The target is the HTH-type transcriptional regulator CueR from Pseudomonadota: MNIGMVASESGLPAKTIRYYEDIGLITPSRLENGYRSYNQQDAEKLRFLQRARSLGFSIEDCRKLLSLYEDKNRASADVKAVARKHLGKVEQKIRELESLRGTLNELVKCCHGDDRPDCPIINDLTGKEA

The starting antibody Fv, numbered sequentially along each chain: VH: QVQLQESGPGLVKPSETLSLTCTVSDFSVGENVWHWVRQAPGKGLEWLGVIGPKGRTTYNTPFTSRLTISVDTSKNQFSLKLSSVTAADTAVYYCARADESYFDHWGQGTLVTVSS VL: EIVLTQSPDFQSVTPKEKVTITCRASQSIDDDLHWYQQKPDQSPKLLIKHASTLESGIPSRFSGSGSGTDFTLTINSLEAEDAATYYCQQDDGYLTTFGQGTKLEIK

All structures and binding effects described here are computed predictions, and none comes from an experiment.

What happens on mutating heavy Lys54 to Arg and heavy Ser101 to Arg?

Predicted binding is greatly reduced, so the starting design remains the parent sequence. Lys54 in CDR-H2 only grazes target Glu21, and Ser101 in CDR-H3 grazes target Lys15. The variant cannot be placed reliably on the target. An arginine near Lys15 may be repelled, but neither mutation is tested alone.

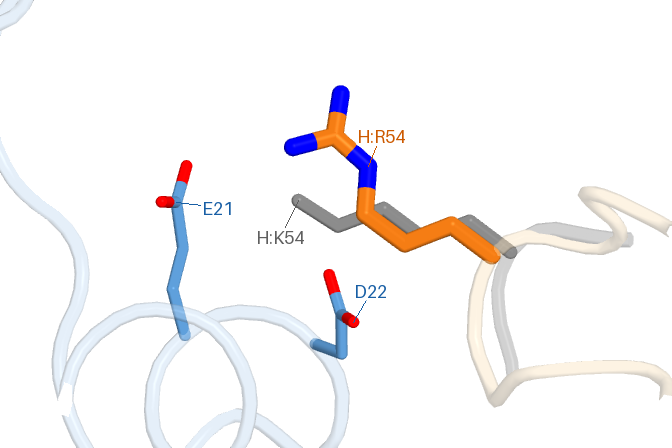
Heavy Lys54 to Arg, overlaid on the parent pose, with the old side chain gray, the new one orange and target Glu21 and Asp22 blue. In every panel, a dashed line is a polar contact in that particular model; the text counts only contacts that most of the models share.

How does a variant with heavy Pro53 to Val and heavy Asp99 to Trp fare?

The pair is predicted to impair binding severely and is dropped. Pro53 in CDR-H2 rests against target Asp22 and Ile23, while Asp99 in CDR-H3 forms a salt bridge with target Arg53. The new binding geometry is uncertain, but a bulky, neutral tryptophan cannot preserve that charge pair.

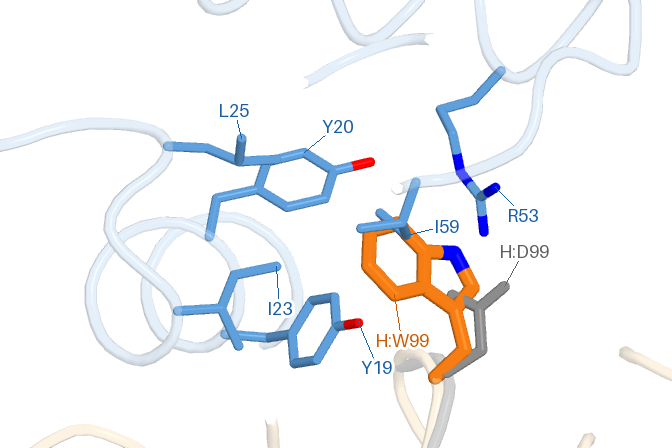
Heavy Asp99 to Trp, overlaid on the parent pose near target Tyr19, Tyr20 and Arg53.

What about heavy Glu31 to Leu with heavy Ala98 to Gln?

Predicted binding is greatly improved, and this variant becomes the parent sequence. In CDR-H1, Leu31 gives up glutamate's salt bridge to target Arg63 but keeps the packing and backbone hydrogen bond. In CDR-H3, Gln98 makes a backbone hydrogen bond with target Tyr19, which alanine only brushes. Either mutation, or both, could supply the gain.

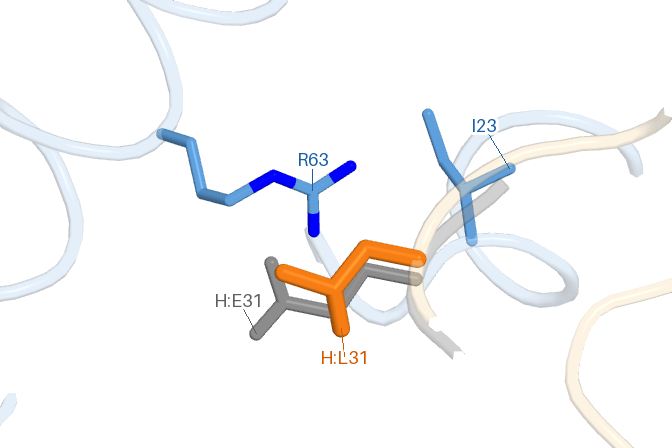
Heavy Glu31 to Leu beside target Ile23 and Arg63.

What follows from heavy Asn32 to Phe and heavy Glu100 to Ile?

Predicted binding falls sharply, and neither is kept. Asn32 in CDR-H1 lightly touches target Ile23 and Glu60. Glu100 in CDR-H3 lies against target Thr16 and Tyr19 and pairs with Arg53. No dependable complex emerges, perhaps because isoleucine lacks the charge or phenylalanine crowds the interface.

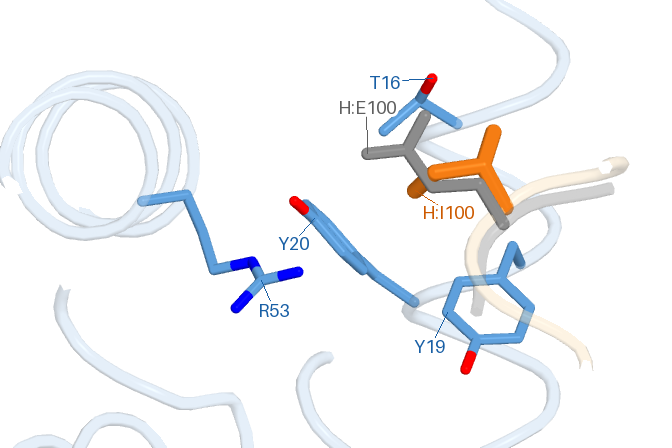
Heavy Glu100 to Ile among target Thr16, Tyr19, Tyr20 and Arg53.

And if heavy Glu100 to Ile comes with heavy Asp99 to Glu?

This too is predicted to impair binding severely, leaving the parent sequence in place. Both original acids form salt bridges with target Arg53. The variant's placement is unresolved, but removing one acid and lengthening the other plausibly disrupts that arrangement.

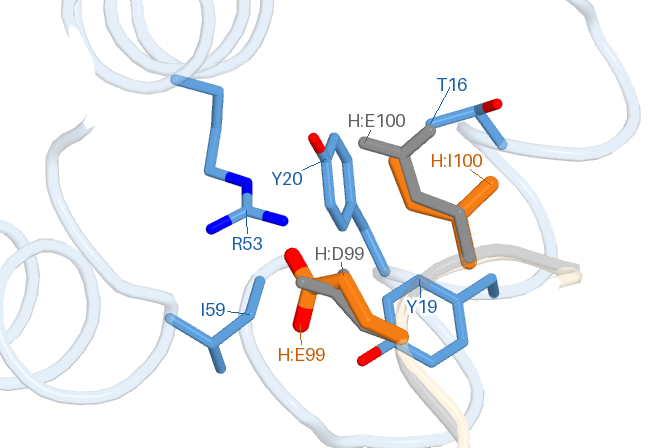
Heavy Glu100 to Ile and Asp99 to Glu, overlaid on the parent pose near target Thr16, Tyr19 and Arg53.

What does heavy Phe27 to Ser do alone?

Predicted binding is essentially unchanged, and the parent sequence keeps Phe27. This CDR-H1 ring packs against target Glu60, whereas serine hydrogen-bonds to it. Heavy Pro53 also loses its packing with target Ile23, so the polar contact may roughly offset the lost packing.

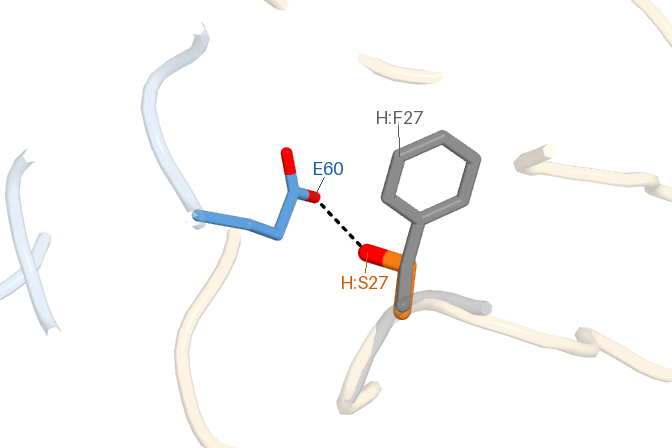
Heavy Phe27 to Ser beside target Glu60.

How does heavy Leu31 to Tyr compare?

It is predicted to impair binding, so leucine stays. Both residues pack against target Arg63 and make a backbone hydrogen bond with it, leaving the difference unexplained by the contacts.

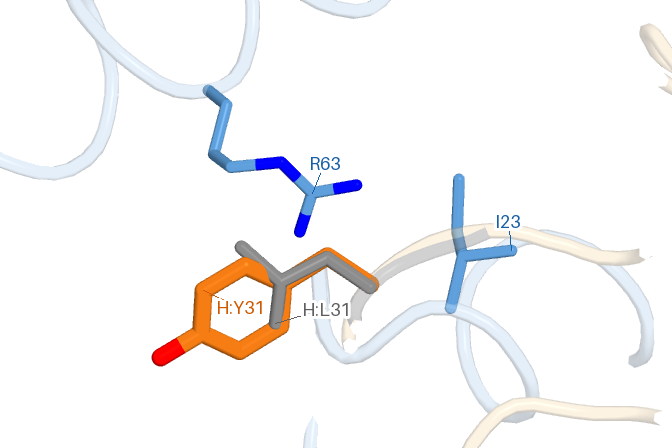
Heavy Leu31 to Tyr near target Ile23 and Arg63, with the parent overlaid on the new pose.

What if heavy Asp26 to Gly accompanies heavy Leu31 to Tyr?

Predicted binding is greatly reduced, and the pair is set aside. Asp26 in CDR-H1 has no stable contact with the target, yet the variant has no reliable pose. Since Tyr31 alone costs less, glycine probably adds to the damage, perhaps by loosening the loop.

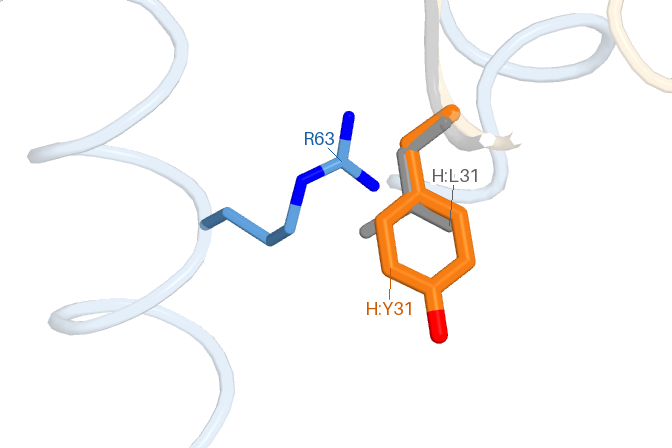
Heavy Leu31 to Tyr beside target Arg63.

What comes of combining heavy Gln98 to Leu, heavy Ser101 to Asp and light Asp92 to Lys?

Together they are predicted to impair binding strongly, and none is retained. Leu98 preserves the backbone hydrogen bond with target Tyr19. Asp101 loses serine's faint contact with target Lys15, while position 92 in CDR-L3 still grazes that lysine, now with a like charge. Light Asp32 loses its packing and salt bridge with Lys15. That disruption may outweigh a new salt bridge from light Asp91 to Lys15 and new contacts between heavy Glu100 and target Tyr20.

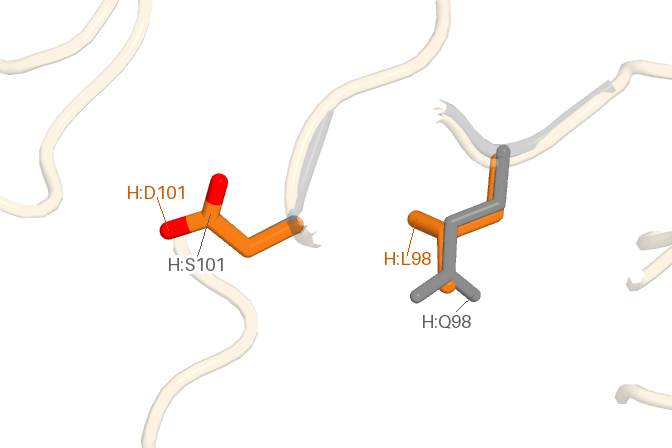
Heavy Gln98 to Leu and Ser101 to Asp, with the parent overlaid on the new pose.

What about heavy Leu31 to Glu, heavy Tyr102 to His and light Gly93 to Arg?

Predicted binding is improved, and all three enter the parent sequence. Glu31 restores the salt bridge to target Arg63. His102 in CDR-H3 and Arg93 in CDR-L3 make no lasting target contact, where their predecessors brush Arg53 and Lys15, respectively. Elsewhere, heavy Glu100 gains a backbone hydrogen bond with target Tyr19, and light Tyr94 gains a hydrogen bond to target Asp22. The benefit may therefore be partly indirect.

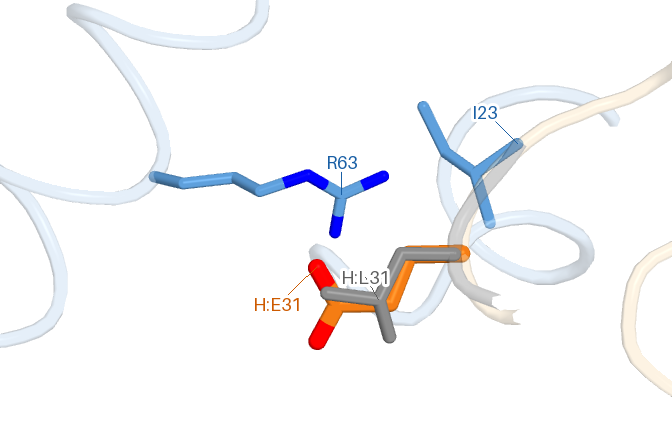
Heavy Leu31 to Glu near target Ile23 and Arg63, with the parent overlaid on the new pose.

How do heavy Val33 to Leu and heavy Pro53 to Tyr fare together?

They are predicted to impair binding and are not kept. Leu33 in CDR-H1 packs against target Tyr19 and Ile23, which valine only skims here. Tyr53 retains proline's contacts, reaches target Gly24 and adds a backbone-to-backbone hydrogen bond with Asp22. However, heavy Gln98 and Glu100 lose their backbone hydrogen bonds with Tyr19, and Glu100 no longer packs against target Thr16. The larger residues seem to gain contact at the expense of CDR-H3.

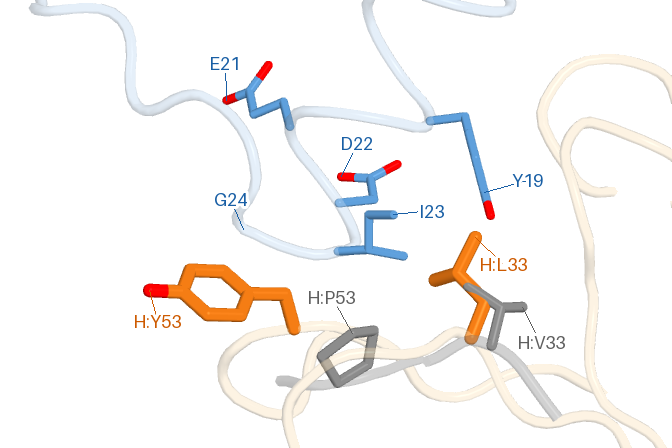
Heavy Pro53 to Tyr and Val33 to Leu near target Tyr19, Asp22, Ile23 and Gly24.

What is the effect of heavy Asp26 to Lys with light Tyr94 to Phe?

Predicted binding drops steeply, so the parent sequence stands. Asp26 now just reaches target Glu60, while Tyr94 in CDR-L3 packs against and hydrogen-bonds to target Asp22. The variant's pose is uncertain. Losing the tyrosine hydroxyl is a plausible cause, though the charge reversal could also contribute.

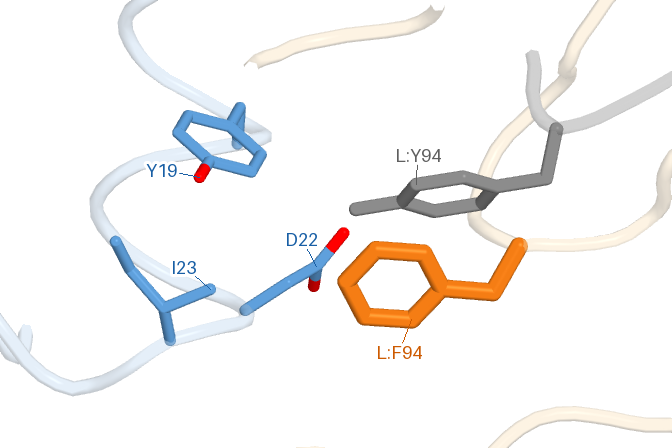
Light Tyr94 to Phe near target Tyr19, Asp22 and Ile23.

What happens with heavy Gln98 to Lys, heavy Glu100 to Asp and light Asp32 to Arg?

Predicted binding is much reduced, and all three are discarded. In the parent sequence, Gln98 and Glu100 engage target Tyr19, Glu100 pairs with target Arg53, and Asp32 in CDR-L1 pairs with target Lys15. No trustworthy pose results. Added positive charge probably suits this basic surface poorly, and aspartate may lack glutamate's reach.

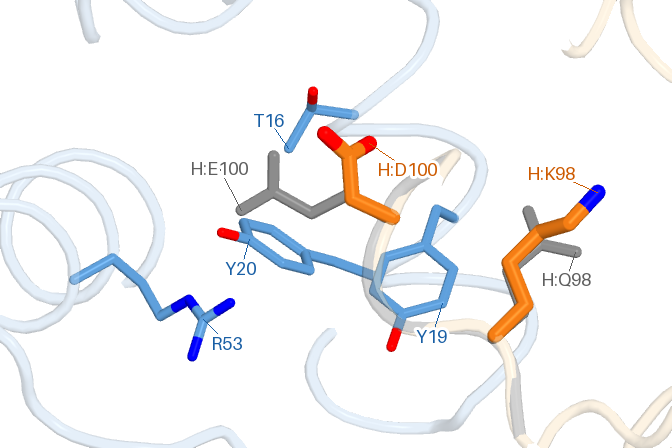
Heavy Glu100 to Asp and Gln98 to Lys, overlaid on the parent pose near target Thr16, Tyr19, Tyr20 and Arg53.

And heavy Glu31 to Leu with light Arg93 to Asp?

This pair is predicted to improve binding and is carried forward. Leu31 again gives up the salt bridge to target Arg63 while retaining the other contacts, so that bridge appears dispensable. Neither residue at light 93 touches the target consistently. Aspartate might complement nearby target Lys15 at a distance, but direct contacts do not explain the gain.

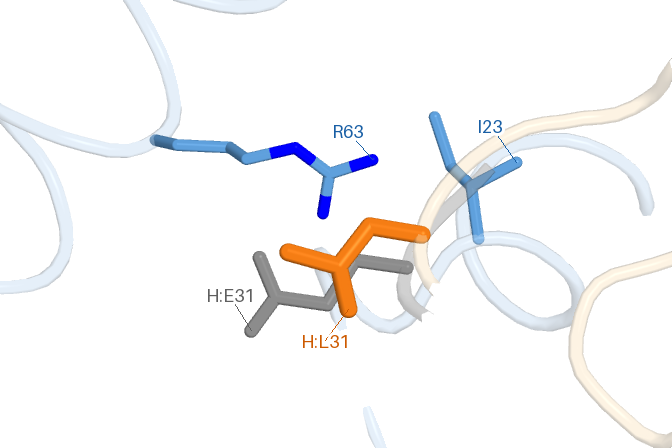
Heavy Glu31 to Leu near target Ile23 and Arg63.

What do heavy Leu31 to Ile and heavy Asp99 to Lys produce?

Predicted binding is greatly reduced, and neither is adopted. Leu31 lies against target Arg63 and Asp99 pairs with target Arg53, but the variant cannot be positioned with confidence. Repulsion between Lys99 and Arg53 is a likely factor, although isoleucine's share is unknown.

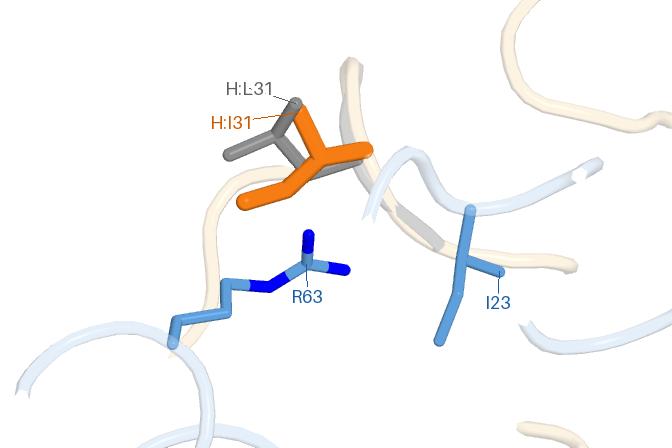
Heavy Leu31 to Ile, overlaid on the parent pose near target Ile23 and Arg63.

What does heavy Gly52 to Val do alone?

It is predicted to improve binding and joins the parent sequence. Neither residue at this CDR-H2 position makes a persistent target contact, so the contacts offer no explanation. Valine may restrict the loop beside heavy Pro53 in a useful shape.

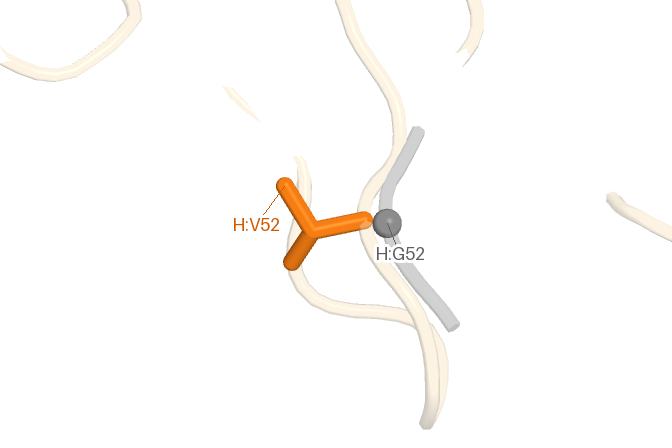
A close-up of heavy Gly52 to Val.

How does heavy Glu100 to Ile fare with light Tyr94 to Ala?

Predicted binding is sharply reduced, and the parent sequence is retained. Ile100 still packs against target Thr16 and Tyr19 but loses the hydrogen bonds with Tyr19 and Tyr20 and the salt bridge to Arg53. Ala94 loses both packing and hydrogen bonding with target Asp22. The remaining nonpolar contact apparently cannot make up for these combined losses.

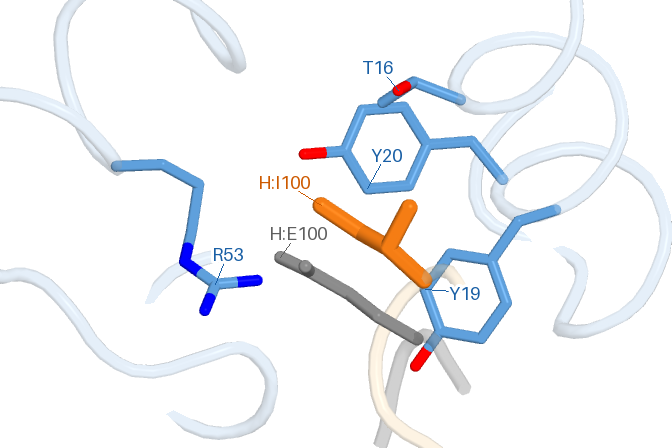
Heavy Glu100 to Ile beside target Thr16, Tyr19, Tyr20 and Arg53.

Which design ranks highest overall?

It carries heavy Glu31 to Leu, Gly52 to Val, Ala98 to Gln and Tyr102 to His, plus light Gly93 to Asp, and its predicted binding is greatly improved over the start: VH: QVQLQESGPGLVKPSETLSLTCTVSDFSVGLNVWHWVRQAPGKGLEWLGVIVPKGRTTYNTPFTSRLTISVDTSKNQFSLKLSSVTAADTAVYYCARQDESHFDHWGQGTLVTVSS VL: EIVLTQSPDFQSVTPKEKVTITCRASQSIDDDLHWYQQKPDQSPKLLIKHASTLESGIPSRFSGSGSGTDFTLTINSLEAEDAATYYCQQDDDYLTTFGQGTKLEIK

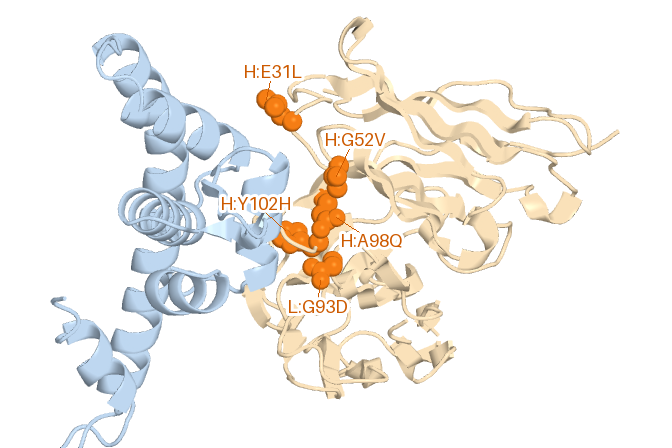
The whole complex, with the target pale blue, the binder pale orange and side chains that differ from the start as orange spheres.

What does CueR want from a binder?

The predictions favor acids facing its basic residues: heavy Asp99 and Glu100 at target Arg53, and light Asp32 at target Lys15, where light Asp91 adds a backbone hydrogen bond. Target Glu60 and Asp22 are met in turn by heavy Arg97 and Arg56, neither of which is varied, and Asp22 also by the hydrogen-bonding light Tyr94. Around target Tyr19 and Ile23, the favored arrangement combines compact heavy Val33 and Pro53 with backbone hydrogen bonds involving heavy Gln98 and Glu100. Leucine or glutamate serves at heavy 31 against target Arg63, and valine is preferred to glycine at heavy 52.

The predictions disfavor tyrosine at heavy 31. Combined mutations also argue against removing the CDR-H3 acids or the light Tyr94 hydroxyl, making light 32 or 92 positive, and enlarging heavy 33 and 53 together.